# Minibinder design against a bacterial biotin carboxyl carrier protein

The target was the biotin carboxyl carrier protein subunit of a bacterial acetyl-CoA carboxylase.

Target sequence: MRRLRITIGNRSYDVTVEDLTERDPYQPVSAPHHVAPPPGPAPTAPTSAQAAPHPPAAAGAVTSPMAGVIKSVLVKPSDQVKQGEPLVVLEAMKMENHIAAHVAGTVKTIHVKDGDSVREGHVLLELE

Starting binder: SPTKLVRVTANVEDDDTGEVYTEIVEVEVEVDEGVSSESREIMAILLATNMMQARDRRKRGIKEPRLYRITITKPDGRVLPFINRVAPAPNQ

The predicted pose of the binder on its target:
Amino acid sequence: MRRLRITIGNRSYDVTVEDLTERDPYQPVSAPHHVAPPPGPAPTAPTSAQAAPHPPAAAGAVTSPMAGVIKSVLVKPSDQVKQGEPLVVLEAMKMENHIAAHVAGTVKTIHVKDGDSVREGHVLLELE
Amino acid sequence: SPTKLVRVTANVEDDDTGEVYTEIVEVEVEVDEGVSSESREIMAILLATNMMQARDRRKRGIKEPRLYRITITKPDGRVLPFINRVAPAPNQ
């Protein structure tokens, strides 16, 4: 893994570059050696009507990190996605960037289509 | 749209080799209305990072494509994850 402190003008960004070839991001069995006998529920953050006074509904929203044009949408409603799975191809500055899922989930709603222009923070799709 | 040359200074710590070094990369980014300076900077970071990874793989003789997770932490603390597949840079 590489850690970079990137400076542009008077701003600094911390960047981490992880080589996933060692950790294959599509490999589902990252911890088969640890059978967790949870005495209580093991919430993967599903909303329970009894215990959730205010659901964090925004946690499933996938937003654009920058301005660009949607080149393609790689998923459909109801598709199951894993953490790190590419969802949307965003074209910006003549580069294709794959916006990846920050959490595993099921695609609920897609708000963009091929050719759409988006700005930083634009909601691309929702996961549930 | 006009472009702007962005100079990116990278202070690199490589956890695998223990190397610490500085690299300067210049990239061209578009300057459009409605594109914030921050968005241009993030794009410059992605371009520079891809070039550096491609050059490093070429120096090491790695021919297969490698998959990288690039995580950018903005000055405000927000984290932006990207997945990039980096092939060796073409040699001119």

All structures and binding effects described here were predicted by computation, not measured in experiments.

## Candidate 1

Leu46Met/Thr49Leu left predicted binding essentially unchanged from the starting baseline. On the binder's helix, Leu49 settled against target Leu4, Val15 and Val17, where threonine had made little contact, while Met46 stayed peripheral. Losses elsewhere, including binder Met52's contact with target Leu4, may have offset the gain.

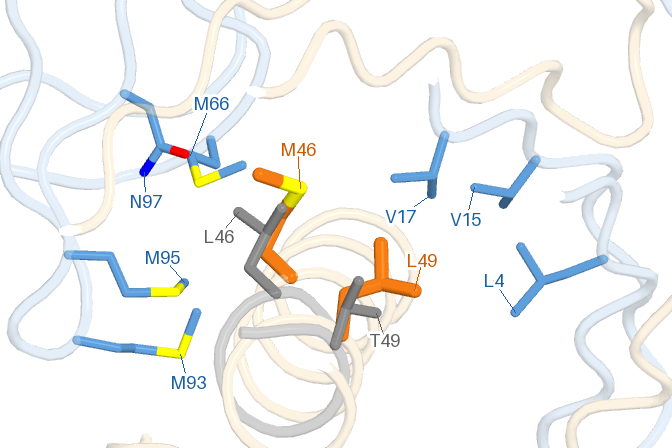
Thr49Leu and Leu46Met (old side chains gray, new orange), with target residues including Leu4, Val17 and Met93 in blue. Dashes in these pictures mark polar contacts in a single prediction; the text counts only contacts that most of the models share.

## Candidate 2

Glu30Asp/Lys74Arg performed like the baseline in silico. Both strand mutations preserved charge. Asp30 still met target Met93, and Arg74 only grazed target Tyr13, suggesting that the lysine's closer contact there mattered little.

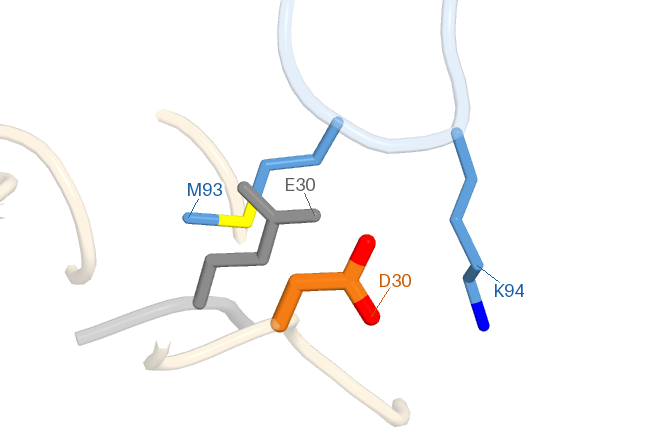
Glu30Asp beside target Met93 and Lys94.

## Candidate 3

With Glu41Met/Met43Phe, both in the helix, the modelled interface held level. Met41 stayed against target Ile8 and Tyr13 but lost glutamate's salt bridge to Arg11 and hydrogen bond to Tyr13. The larger Phe43 kept target Met66 and Met93 and added Ala92 and Met95, possibly compensating.

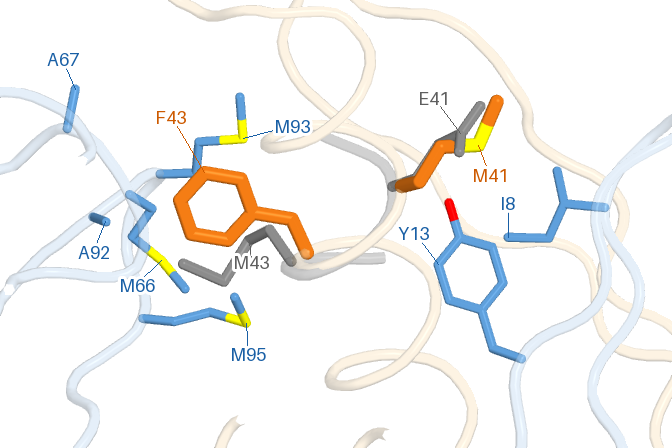
Met43Phe and Glu41Met with target Ile8, Tyr13, Met66, Met93 and Met95.

## Candidate 4

Val6Arg/Glu41Leu made no appreciable difference to predicted binding. On the binder's first strand, Arg6 gave up valine's contact with target Ile8, and the backbone pairing shifted. Leu41 lay against target Ile8, Arg11 and Tyr13 without glutamate's polar bonds.

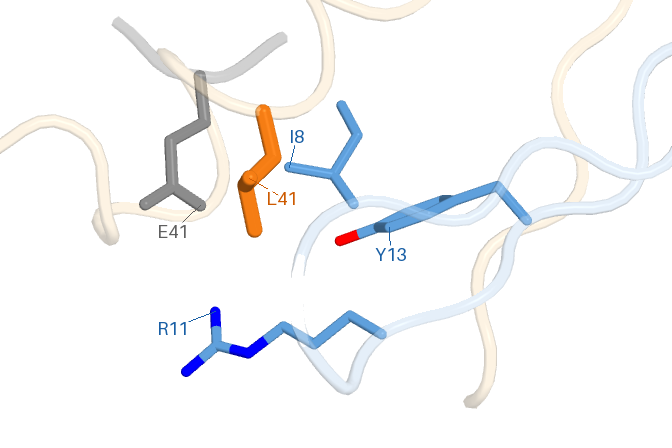
Glu41Leu near target Ile8, Arg11 and Tyr13, with the old binder overlaid on the new pose.

## Candidate 5

Met43Tyr/Arg69Leu was an equivalent predicted binder. Tyr43 remained against target Met66 and Met93 and added a hydrogen bond to the Ala67 backbone. On the third strand, Leu69 lost the salt bridge to target Glu18 but retained their backbone pairing and the contact with target Leu20.

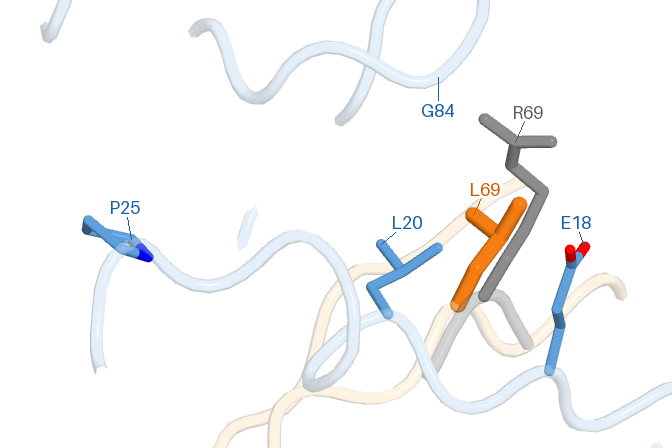
Arg69Leu with target Glu18, Leu20, Pro25 and Gly84.

## Candidate 6

Asp16Glu/Leu80Ala was expected neither to help nor to hurt. Loop residue Glu16 lost a hydrogen bond to the target Met1 backbone, and the small Ala80 on the fourth strand no longer reached target Pro65. Both contacts appeared dispensable.

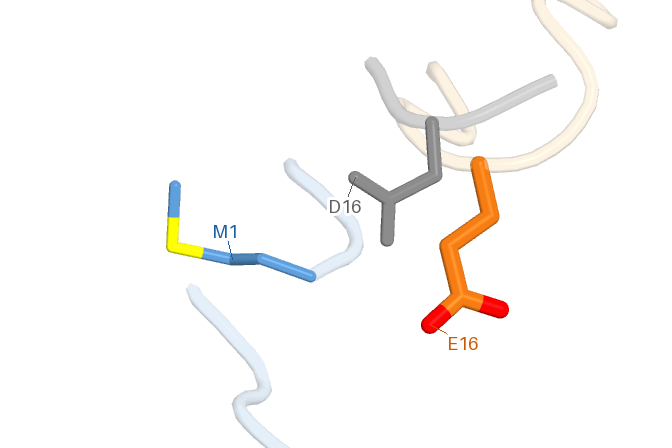
Asp16Glu next to target Met1.

## Candidate 7

Ile42Phe/Ile72Leu roughly matched the baseline in silico. From the helix, Phe42 engaged target Pro65 and Met66, which isoleucine had only brushed. On the third strand, Leu72 kept target Tyr13 but lost Val15, so the effects may have cancelled.

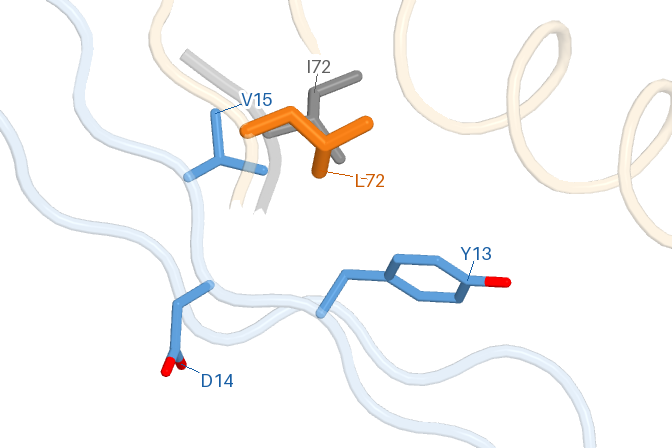
Ile72Leu near target Tyr13, Asp14 and Val15, with the old binder overlaid on the new pose.

## Candidate 8

After Glu41Asp/Asp56Glu, predicted binding was about the same. Both helix positions changed length but stayed acidic, which probably explained the tolerance: Asp41 maintained the bonds to target Arg11 and Tyr13, and Glu56 the salt bridge to target Arg2.

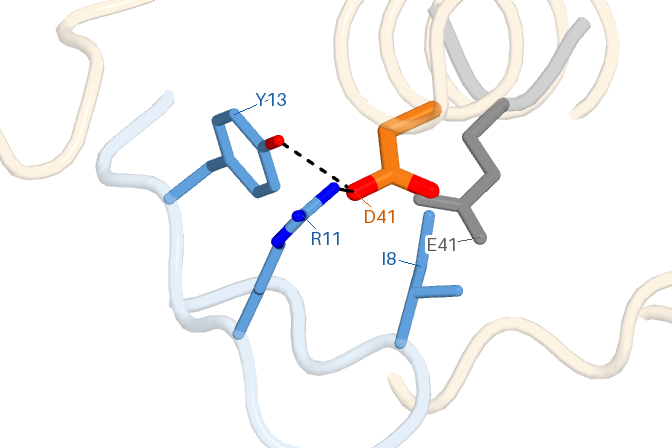
Glu41Asp with target Ile8, Arg11 and Tyr13.

## Candidate 9

Glu41Asp/Pro81Ile was a far better predicted binder and became the baseline. Asp41 reproduced glutamate's contacts. On the fourth strand, proline had scarcely reached target Ala100, whereas Ile81 formed a backbone hydrogen bond with it and rested against both it and target Gly84.

Proline lacks a backbone NH, while isoleucine has one and suits strands. Improved strand pairing was thus a plausible explanation, especially as Asp41 had featured in the neutral candidate 8, although Pro81Ile was never tested alone.

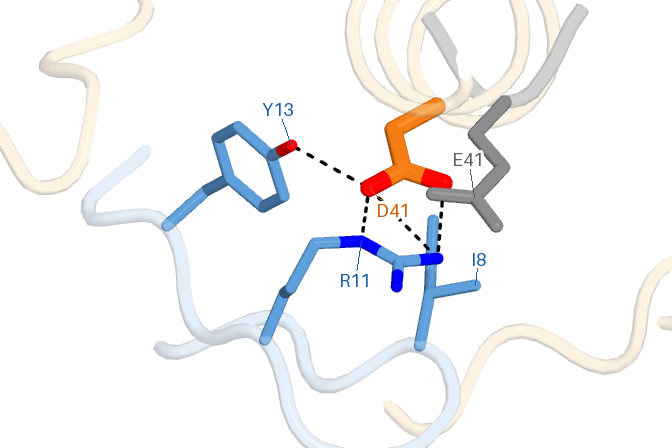
Glu41Asp among target Ile8, Arg11 and Tyr13.

## Candidate 10

Met43Gln/Ile45Lys sharply reduced predicted binding. Gln43 still touched target Met66 and Met93, while Lys45 kept target Ile6 and Tyr13 but lost Val15. Both mutations put polar groups against nonpolar surface, and the cost of shedding their water may have caused the decline.

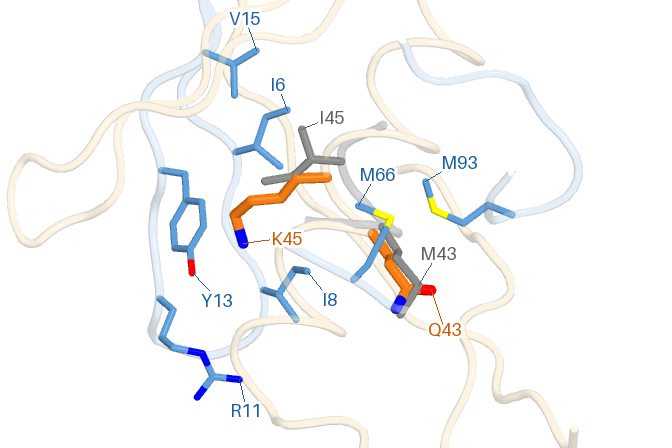
Ile45Lys and Met43Gln with target Ile6, Tyr13, Val15, Met66 and Met93.

## Candidate 11

Asp41Arg/Leu47Lys underperformed by a wide margin in silico. Arg41 replaced the salt bridge to target Arg11 with neighbouring positive charges. Lys47 largely withdrew from target Met93 and Met95, which leucine had covered. Repulsion, lost hydrophobic contact or both could have been responsible.

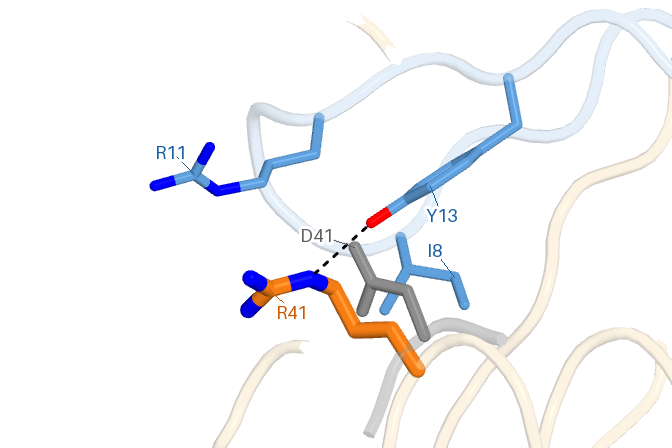
Asp41Arg beside target Ile8, Arg11 and Tyr13.

## Candidate 12

With Asp41Leu/Ile72Met, the modelled interface deteriorated greatly. Leu41 lost the polar bonds to target Arg11 and Tyr13, while Met72 retained target Tyr13 and Val15. Leu41 had been tolerated in candidate 4, so the missing bonds were an incomplete explanation. The altered baseline or methionine's fit may have mattered.

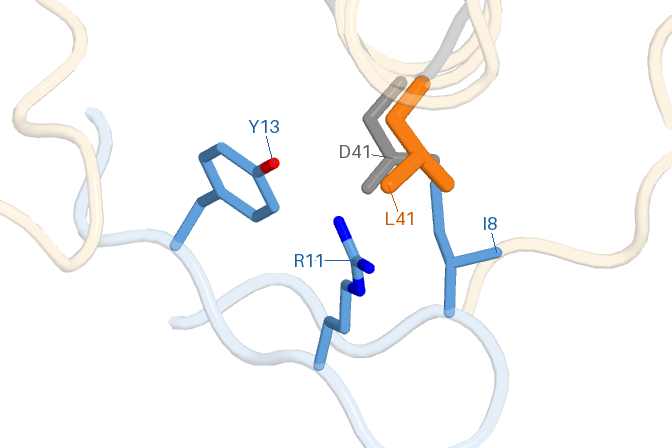
Asp41Leu with target Ile8, Arg11 and Tyr13.

## Candidate 13

Arg69Leu/Ile70Val was a poorer predicted binder. Val70 gained contact with target Val17, but the salt bridge from position 69 to target Glu18 disappeared, as did binder Leu67's packing against target Leu20. Since candidate 5 had tolerated Arg69Leu, the salt bridge alone could not account for the drop.

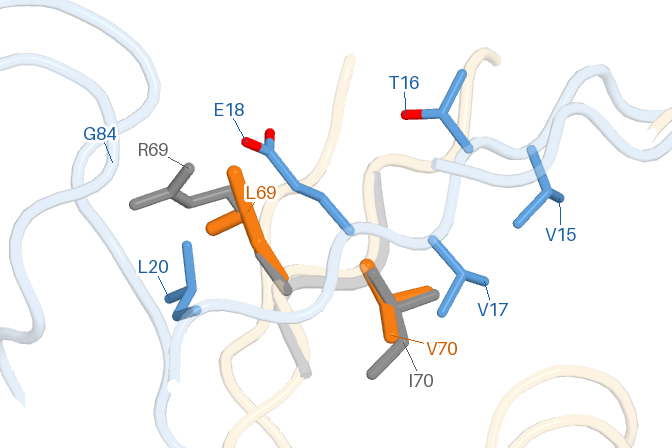
Arg69Leu and Ile70Val along target Val15, Val17, Glu18 and Leu20.

## Candidate 14

Gln53Leu/Asn84His improved predicted binding, and both mutations joined the baseline. On the helix, Leu53 surrendered a hydrogen bond to target Arg2 but gave target Val17 a nonpolar neighbour. On the fourth strand, His84 hydrogen-bonded to target Asn97, which asparagine had only skimmed. Either mutation could have supplied the gain.

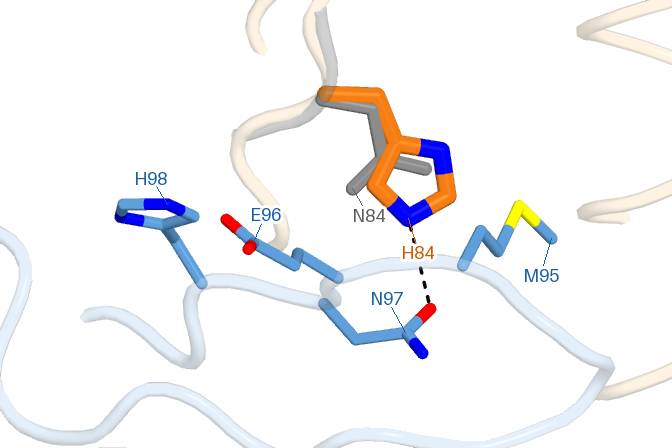
Asn84His with target Met95, Glu96, Asn97 and His98.

## Candidate 15

Val6Thr/Ile83Phe was expected to hurt binding severely. Thr6 loosened the contact with target Ile8, a loss tolerated in candidate 4. Phe83 touched target Leu20 and His98 but lost isoleucine's backbone bond to His98 and contact with target Pro86, suggesting that the bulky ring disturbed the fourth strand's pairing.

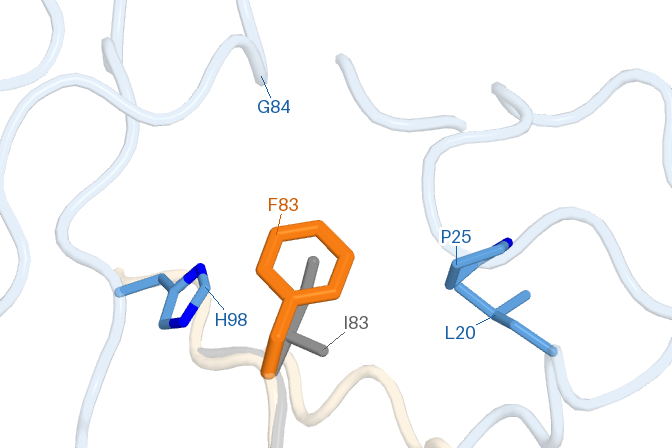
Ile83Phe near target Leu20, Pro25, Gly84 and His98, with the old binder overlaid on the new pose.

## Candidate 16

Met51Ile/Arg57Leu outperformed the baseline in silico and replaced it. Neither helix position had a persistent target contact before or after, so the contacts did not explain the improvement.

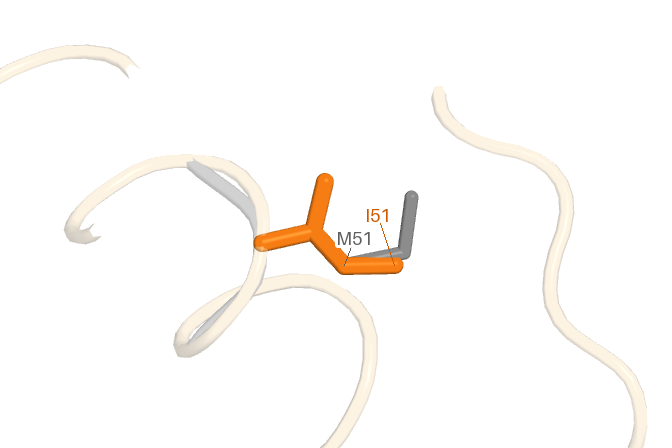
Met51Ile, with the old binder overlaid on the new pose and no target residue close enough to draw.

## Candidate 17

Met43Phe/Arg60Trp was a much poorer predicted binder. Phe43 made the same contacts as in the neutral candidate 3, and Trp60 on the helix replaced a like-charge approach to target Arg2 with packing. Neither looked harmful locally. Binder Ser36 and Ser39, however, lost hydrogen bonds to target Glu120 and Pro65, respectively, which may have contributed.

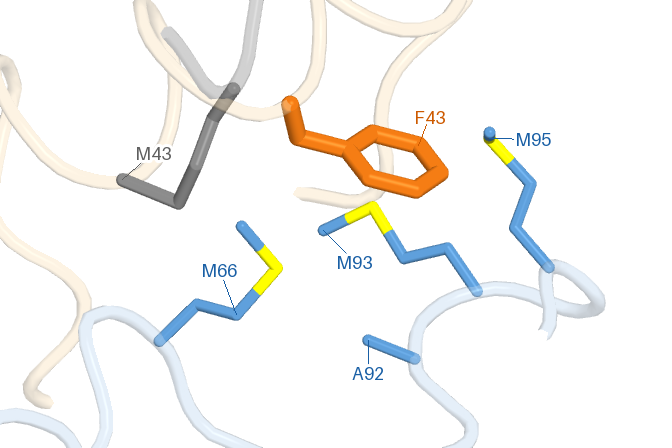
Met43Phe with target Met66, Ala92, Met93 and Met95.

## Final design

Candidate 16 was the best overall, carrying Glu41Asp/Met51Ile/Gln53Leu/Arg57Leu/Pro81Ile/Asn84His. It was a far better predicted binder than the starting design, and its interface was modelled with confidence.

Final binder: SPTKLVRVTANVEDDDTGEVYTEIVEVEVEVDEGVSSESRDIMAILLATNIMLARDLRKRGIKEPRLYRITITKPDGRVLIFIHRVAPAPNQ

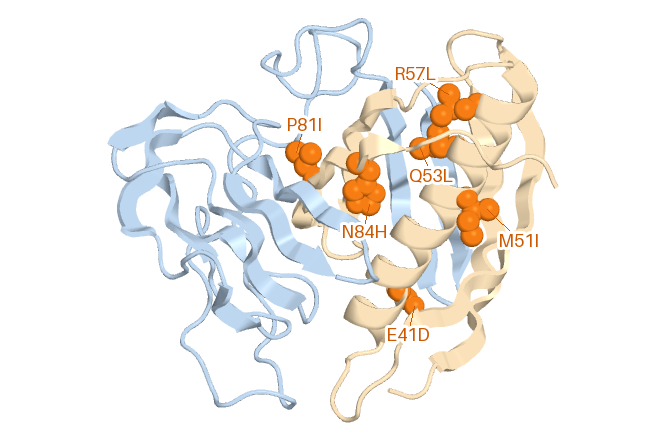
The final complex, with the target pale blue, the binder pale orange and side chains that differ from the start as orange spheres.

## What the predictions favored

The modelled interface rested on backbone pairing by three binder strands: the first along target Arg3 to Thr7, the third along target Asp14 to Leu20, and the fourth with target His98 and Ala100. On the fourth, the favored designs carried strand-friendly isoleucines at 81 and 83 and a hydrogen-bonding histidine at 84.

The predictions also favored nonpolar side chains at binder 45 and 72 against the target's Ile6, Tyr13 and Val15 patch, at 43 and 47 against its methionines, and at 53 against its Val17. Acidic residues at binder 14, 15, 41 and 56 complemented target Arg2, Arg3 and Arg11, while binder Arg66 and Arg69 met target Asp19 and Glu18.

The results argued against lysine on the helix's hydrophobic contacts, positive charge at binder 41, proline at 81 and a bulky ring at 83. Extra aromatic contact at binder 42, 43 or 60 came with no predicted gain. Because mutations were tested in pairs, each single-position preference remained an inference.